Researcher: The target is the transcription antitermination protein NusB from Planctomycetota.

Target sequence: MKKRSKAREVAIQMLYLKDLNPDAGPASIHAEIAKQLSNRELEQFAWILYSGVMEHRAELDEKIVQIAQNWSLARMAPTDRNVLRLGAFELIYTDTHYRIVIDEAVELARLFGNKLSGQFVNGILDKLVPAQNREASPGQADSAE

Starting minibinder: MKEIKRELKILERILRKLKKRVKDLMYRLFDPESPTFGDDEVIEESDFIQAIFMIFHIRYSRLKNKYEELLQ

The two are predicted to dock like this:
């Protein structure tokens, strides 16, 4: 597993934990990330992903629902909606190339769900990619090392 | 080290069984021909099994990281 892929996996775990335990504070989430990621840079990357999603959650959810049309967030599997939130955050607020973001999100959806989860996530995130990003310079693969 | 390896194997077995059940339940959620398509009871059962899967997955990830640190 690539190192950044592991950090994204941990971010999904933390988003899921927050769903289950809304009283979980930022310090306890950060401590749990540190227990699962010994590399300081990966720990910080996972924290940025988690905290970024939480900061922008209402906006991310609105964009997802507009694309998903016949699917409310409540009817989605919790892991699928958290993968969508993470992917949407990366597409909108980070410099990671959109093909990397979508490919990573599909793998996370398949890890926590099934093949149809991956197809569902791919379809929604592809529609979120800003048009200017599709015309950006050919991306280097984002290194997870 | 022996105990960590043994616990990792147990967790891997548990995760494989839970993952199989998660996959099966999620097909019922996405299959429009299923008589339970969109059924709130299937959604609730899927959410319950995913919660159990995630709890064990977190424990596995934590233990796996500890094991890899000890190998350094």

All structures, and all verdicts on binding, are computed rather than measured.

Does binding get worse or better with H57→A, in the binder's second helix?

Modeller: Far worse, by prediction. H57 rests against target E9 and F112 and hydrogen-bonds to Q13. Alanine probably leaves that space unfilled, and no reliable complex emerges. The starting design remains the current lead.

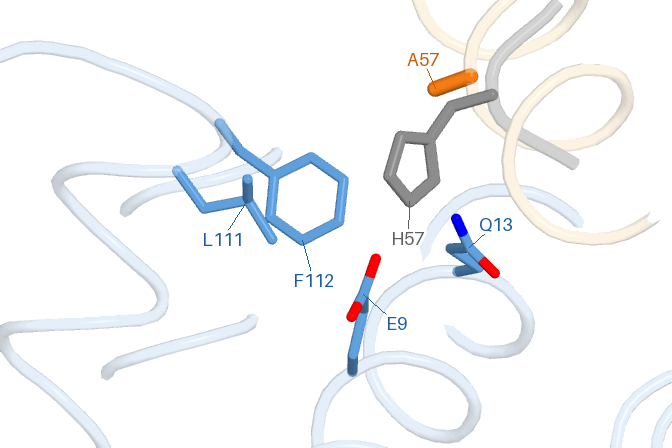
H57→A near target E9, Q13 and F112, with the old side chain gray, the new one orange and target residues blue. Throughout, dashed lines are the polar contacts of just the one model drawn; the text follows the consensus of the predictions, so the two can differ.

Researcher: Where does F30→N + F53→H + R62→F + N65→R stand against the current lead?

Modeller: Far behind in the predictions, with no dependable placement. Binder F30 and F53 give up hydrophobic rings that meet target W71, L116, F120 and F112. R62's salt bridge to target E32 and N65's hydrogen-bonding amide also go. No single mutation can be blamed.

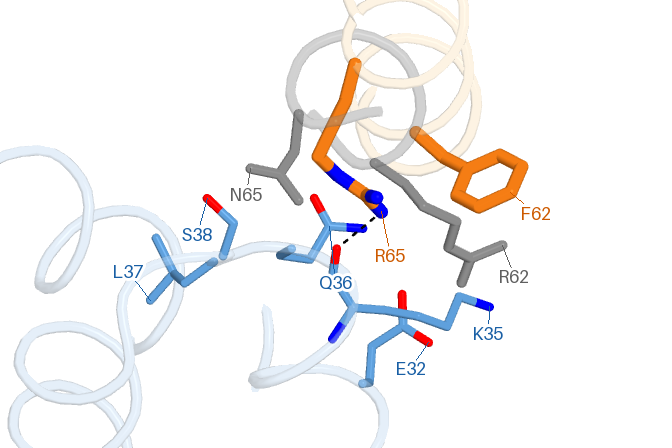
N65→R and R62→F near target E32, K35, Q36 and S38.

Researcher: Would you expect F30→Y, in the first helix, to bind less well?

Modeller: No, much better binding is expected, and it becomes the current lead. The ring keeps target W71, L116 and F120 and now reaches S117, while its hydroxyl hydrogen-bonds to D80 and the A77 backbone. A fuller fit may help, though which contacts matter is unclear.

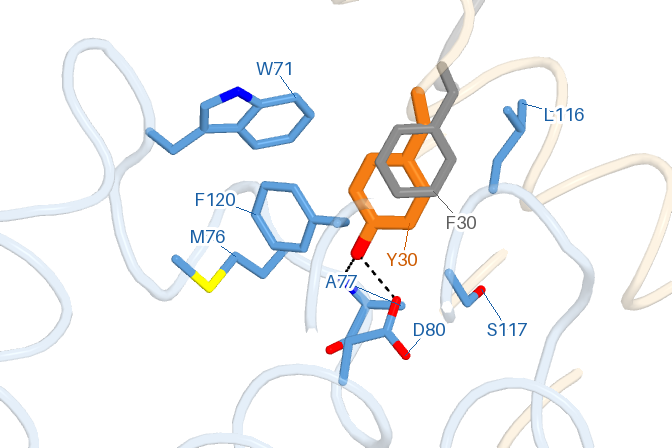
F30→Y among target W71, A77, D80, L116 and F120.

Researcher: Is D47→N, in the second helix, a downgrade?

Modeller: No, a predicted lateral move, so it is not kept. Both side chains lie against target P78, which has no charge to favor either. Binder Q50 loses a hydrogen bond to the target's F112 backbone at no evident cost.

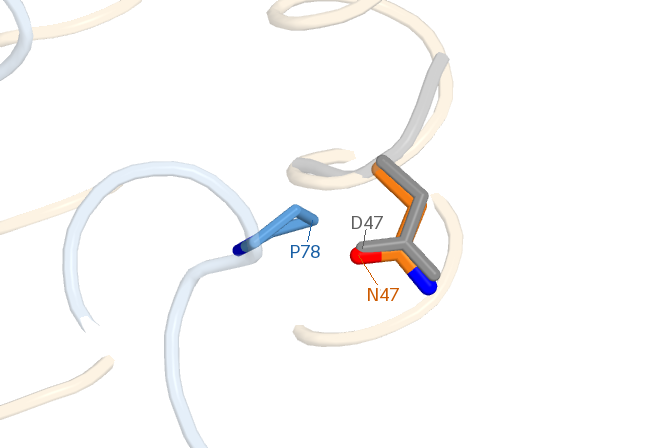
D47→N beside target P78.

Researcher: What is the expected effect of M26→L, in the first helix?

Modeller: Essentially none, and the current lead stays. Methionine touches target A77, G113 and N114, whereas the shorter leucine reaches only G113. That extra reach seems dispensable.

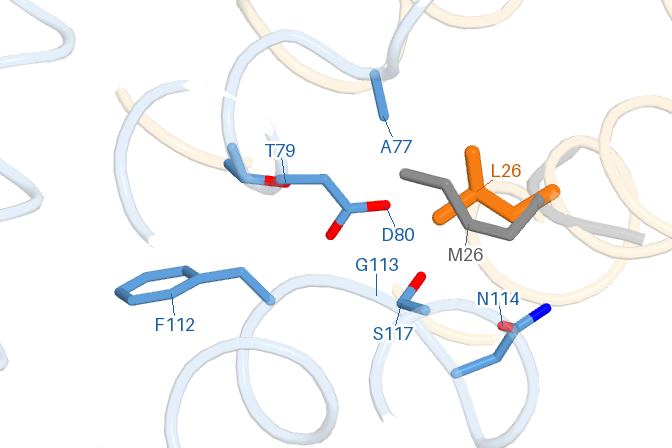
M26→L near target A77, G113 and N114.

Researcher: How does H57→F stack up against the current lead?

Modeller: It is predicted to be ahead, and takes over. Histidine's hydrogen bonds to target E9 and Q13 go, but phenylalanine sits against both, and against F112. Given the alanine result, a space-filling ring seems to matter more here than polar groups.

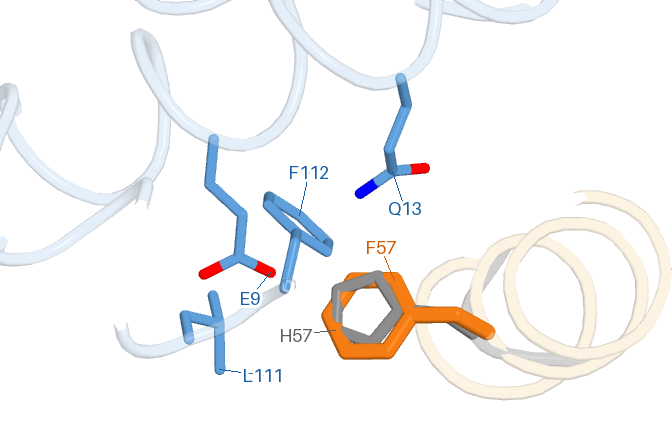
H57→F beside target E9, Q13 and F112.

Researcher: With F57 in place, is the D47→N variant predicted to hold the target more tightly or more loosely?

Modeller: Most likely neither, so D47 stays. The modelled contact with target P78 again survives the loss of charge.

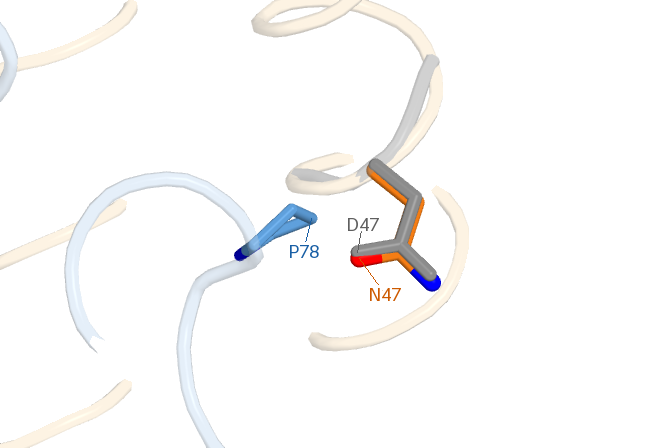
D47→N next to target P78.

Researcher: Where does L29→W + Y30→V + R62→Y + N65→S stand?

Modeller: Far behind the current lead, with no credible complex predicted. Binder L29, beside target A77, grows bulky, while valine probably cannot span Y30's pocket. The salt bridge to target E32 goes, and serine may fall short of N65's partners, target K35 and S38. Any of these could contribute.

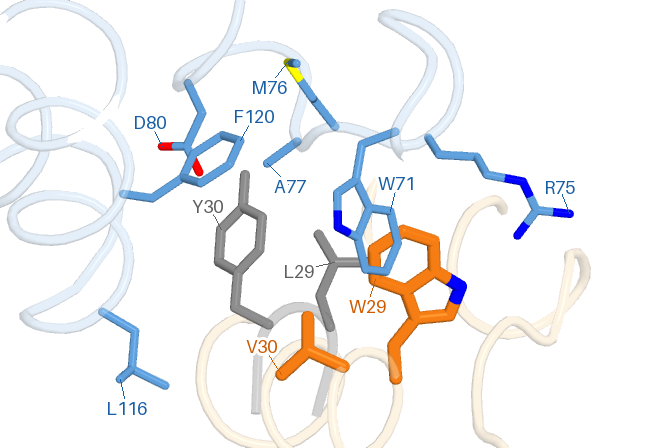
Y30→V and L29→W near target W71, A77, D80 and L116.

Researcher: Would you anticipate weaker binding from K19→W, in the first helix?

Modeller: Yes, much weaker binding is anticipated. Lysine hydrogen-bonds to the backbone of target R110 and L111, while tryptophan only grazes them and G113. Backbone carbonyls near a helix end probably prefer a flexible, positive donor to a rigid ring.

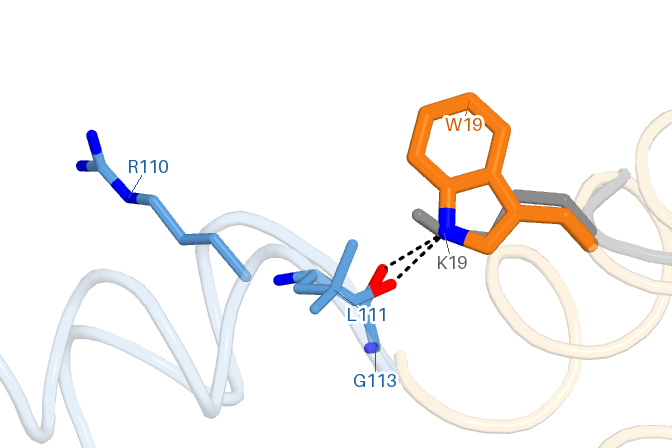
K19→W near target R110, L111 and G113.

Researcher: Should K19→R + F37→V + Q50→E + I58→L count as a downgrade?

Modeller: Yes, a large predicted one. Binder R19 keeps the backbone bonds and adds target G113. In the binder's loop, V37 loses target W71. In the second helix, E50 keeps one hydrogen bond to target T79 but loses the one to its backbone, and L58 lacks isoleucine's snug fit against Q13 and L17. Lost packing is a plausible cause, but nothing is isolated.

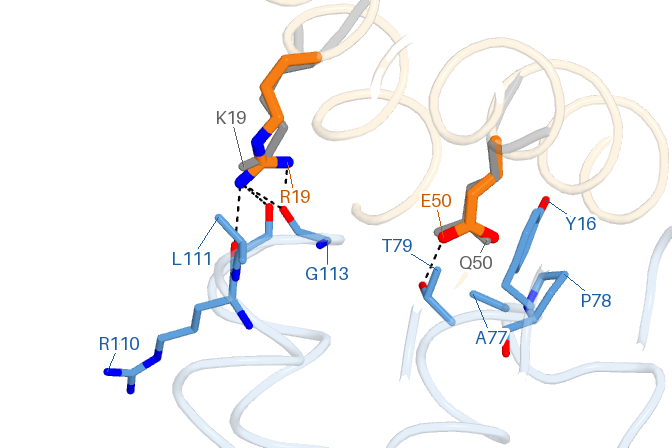
Q50→E and K19→R near target Y16, T79, R110 and L111.

Researcher: What should I43→M, in the second helix, do to binding?

Modeller: No real effect is expected, so it is set aside. Either hydrophobic side chain leans on target R75. Binder D40 gains a salt bridge to R75, but Y30 loses target F120, and such shifts may cancel.

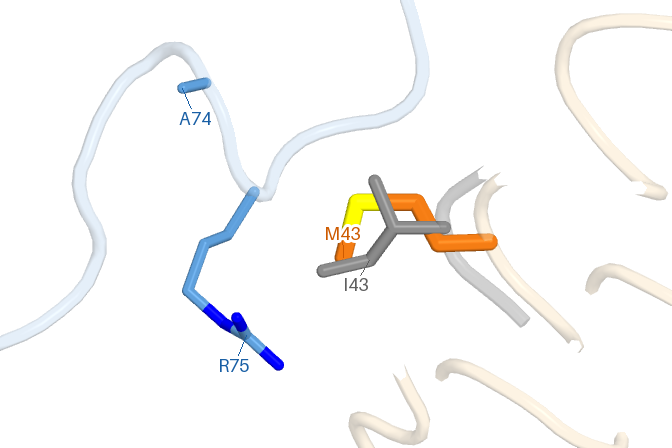
I43→M beside target A74 and R75.

Researcher: How does A51→L, further along that helix, compare with the current lead?

Modeller: Roughly level in the predictions, so it is not adopted. Leucine keeps the backbone hydrogen bond to target Y16 and adds side-chain contact with it. There seems to be room, but little reward for filling it.

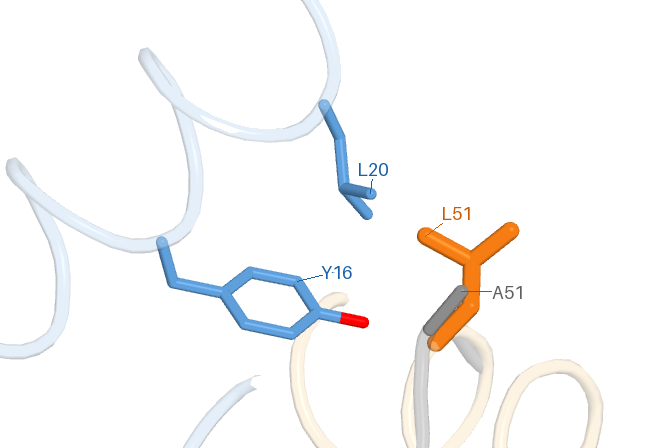
A51→L near target Y16 and L20.

Researcher: Does binding improve or decline with Y30→R + F37→E + F57→R + I58→P?

Modeller: It is predicted to decline sharply, with no trustworthy pose. Charges replace three rings that cover target W71, L116, F120 and F112, and proline may disrupt the binder's second helix where I58 meets target Q13 and L17. Their effects cannot be separated.

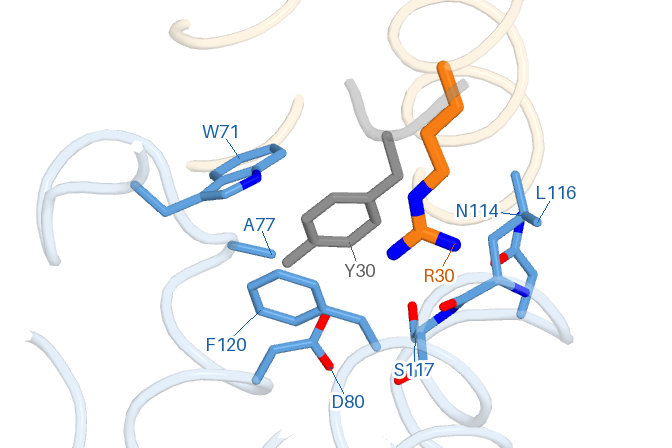
Y30→R, laid onto the earlier design's pose, near target W71, D80, L116 and F120.

Researcher: Where does M26→F stand?

Modeller: Level with the current lead by prediction, so methionine stays. Phenylalanine keeps target A77 and G113 but loses N114, which binder Y27 picks up. The site appears to accept varied hydrophobic shapes.

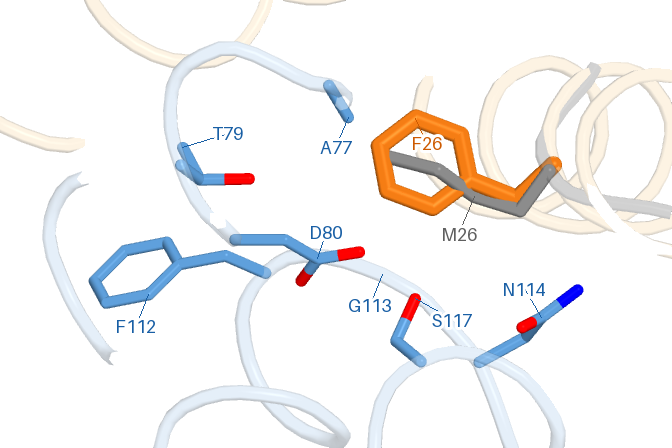
M26→F near target A77, G113 and N114.

Researcher: Would you expect Y30→M to bind less well?

Modeller: No, comparable binding is expected, and tyrosine is retained. Methionine keeps target L116, S117 and F120 but loses W71 and both hydrogen bonds, so those bonds are apparently not essential. Binder L29 moving onto W71 and D40 pairing with target R75 may compensate.

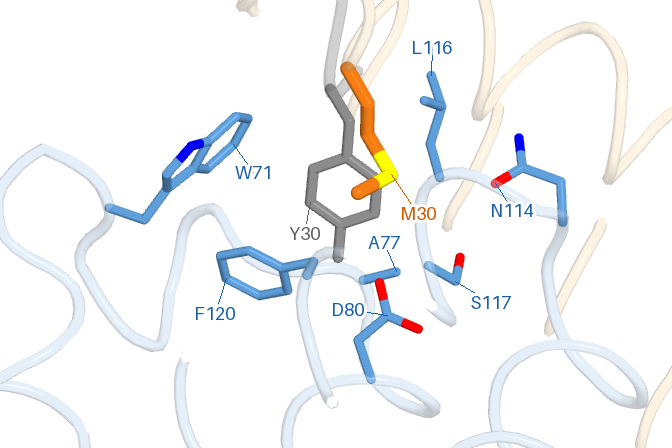
Y30→M among target W71, D80, L116, S117 and F120.

Researcher: Is K23→E + M26→L + F37→Y + D47→N a downgrade?

Modeller: No, a predicted upgrade, and the new current lead. Binder E23, in the first helix, still meets target N114, Y37 keeps W71, N47 keeps P78, and L26 touches only G113. Binder L29, G38 and F53 gain target W71, R75 and F112 respectively, while L29 loses A77 and Y30 loses F120. M26→L and D47→N are neutral alone, but the other two are never isolated, and the contacts give no clear explanation.

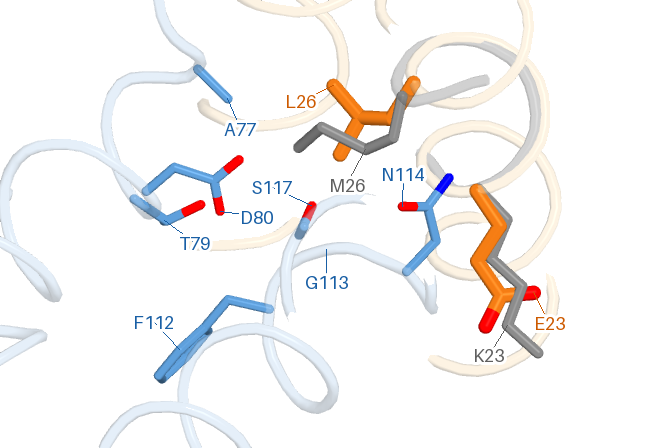
M26→L and K23→E near target A77, G113 and N114.

Researcher: Which design is best overall?

Modeller: That one, carrying K23→E + M26→L + F30→Y + F37→Y + D47→N + H57→F. It is predicted to bind far better than the start, with a confidently modelled interface.

Final sequence: MKEIKRELKILERILRKLKKRVEDLLYRLYDPESPTYGDDEVIEESNFIQAIFMIFFIRYSRLKNKYEELLQ

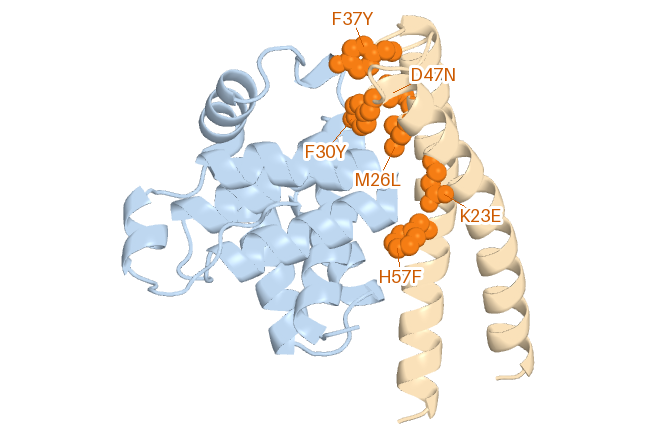
The final complex, with the target pale blue, the binder pale orange and side chains that differ from the start as orange spheres.

Researcher: What does this target want from a binder?

Modeller: The predictions favor tyrosine at binder position 30, against target W71, D80 and L116, with methionine a comparable alternative. They favor phenylalanine at 57, against target E9, Q13 and F112, and lysine at 19, facing the target's R110 and L111 backbone.

With less direct evidence, they support keeping an aromatic at binder position 37, hydrophobic F53, M54 and I58, and the polar Q50, R62 and N65. Binder positions 26, 43, 47 and 51 tolerate the substitutions tried.

They disfavor alanine at 57 and tryptophan at 19, as well as combinations that put small, polar or charged residues in place of several interface rings or hydrogen-bonding side chains at once.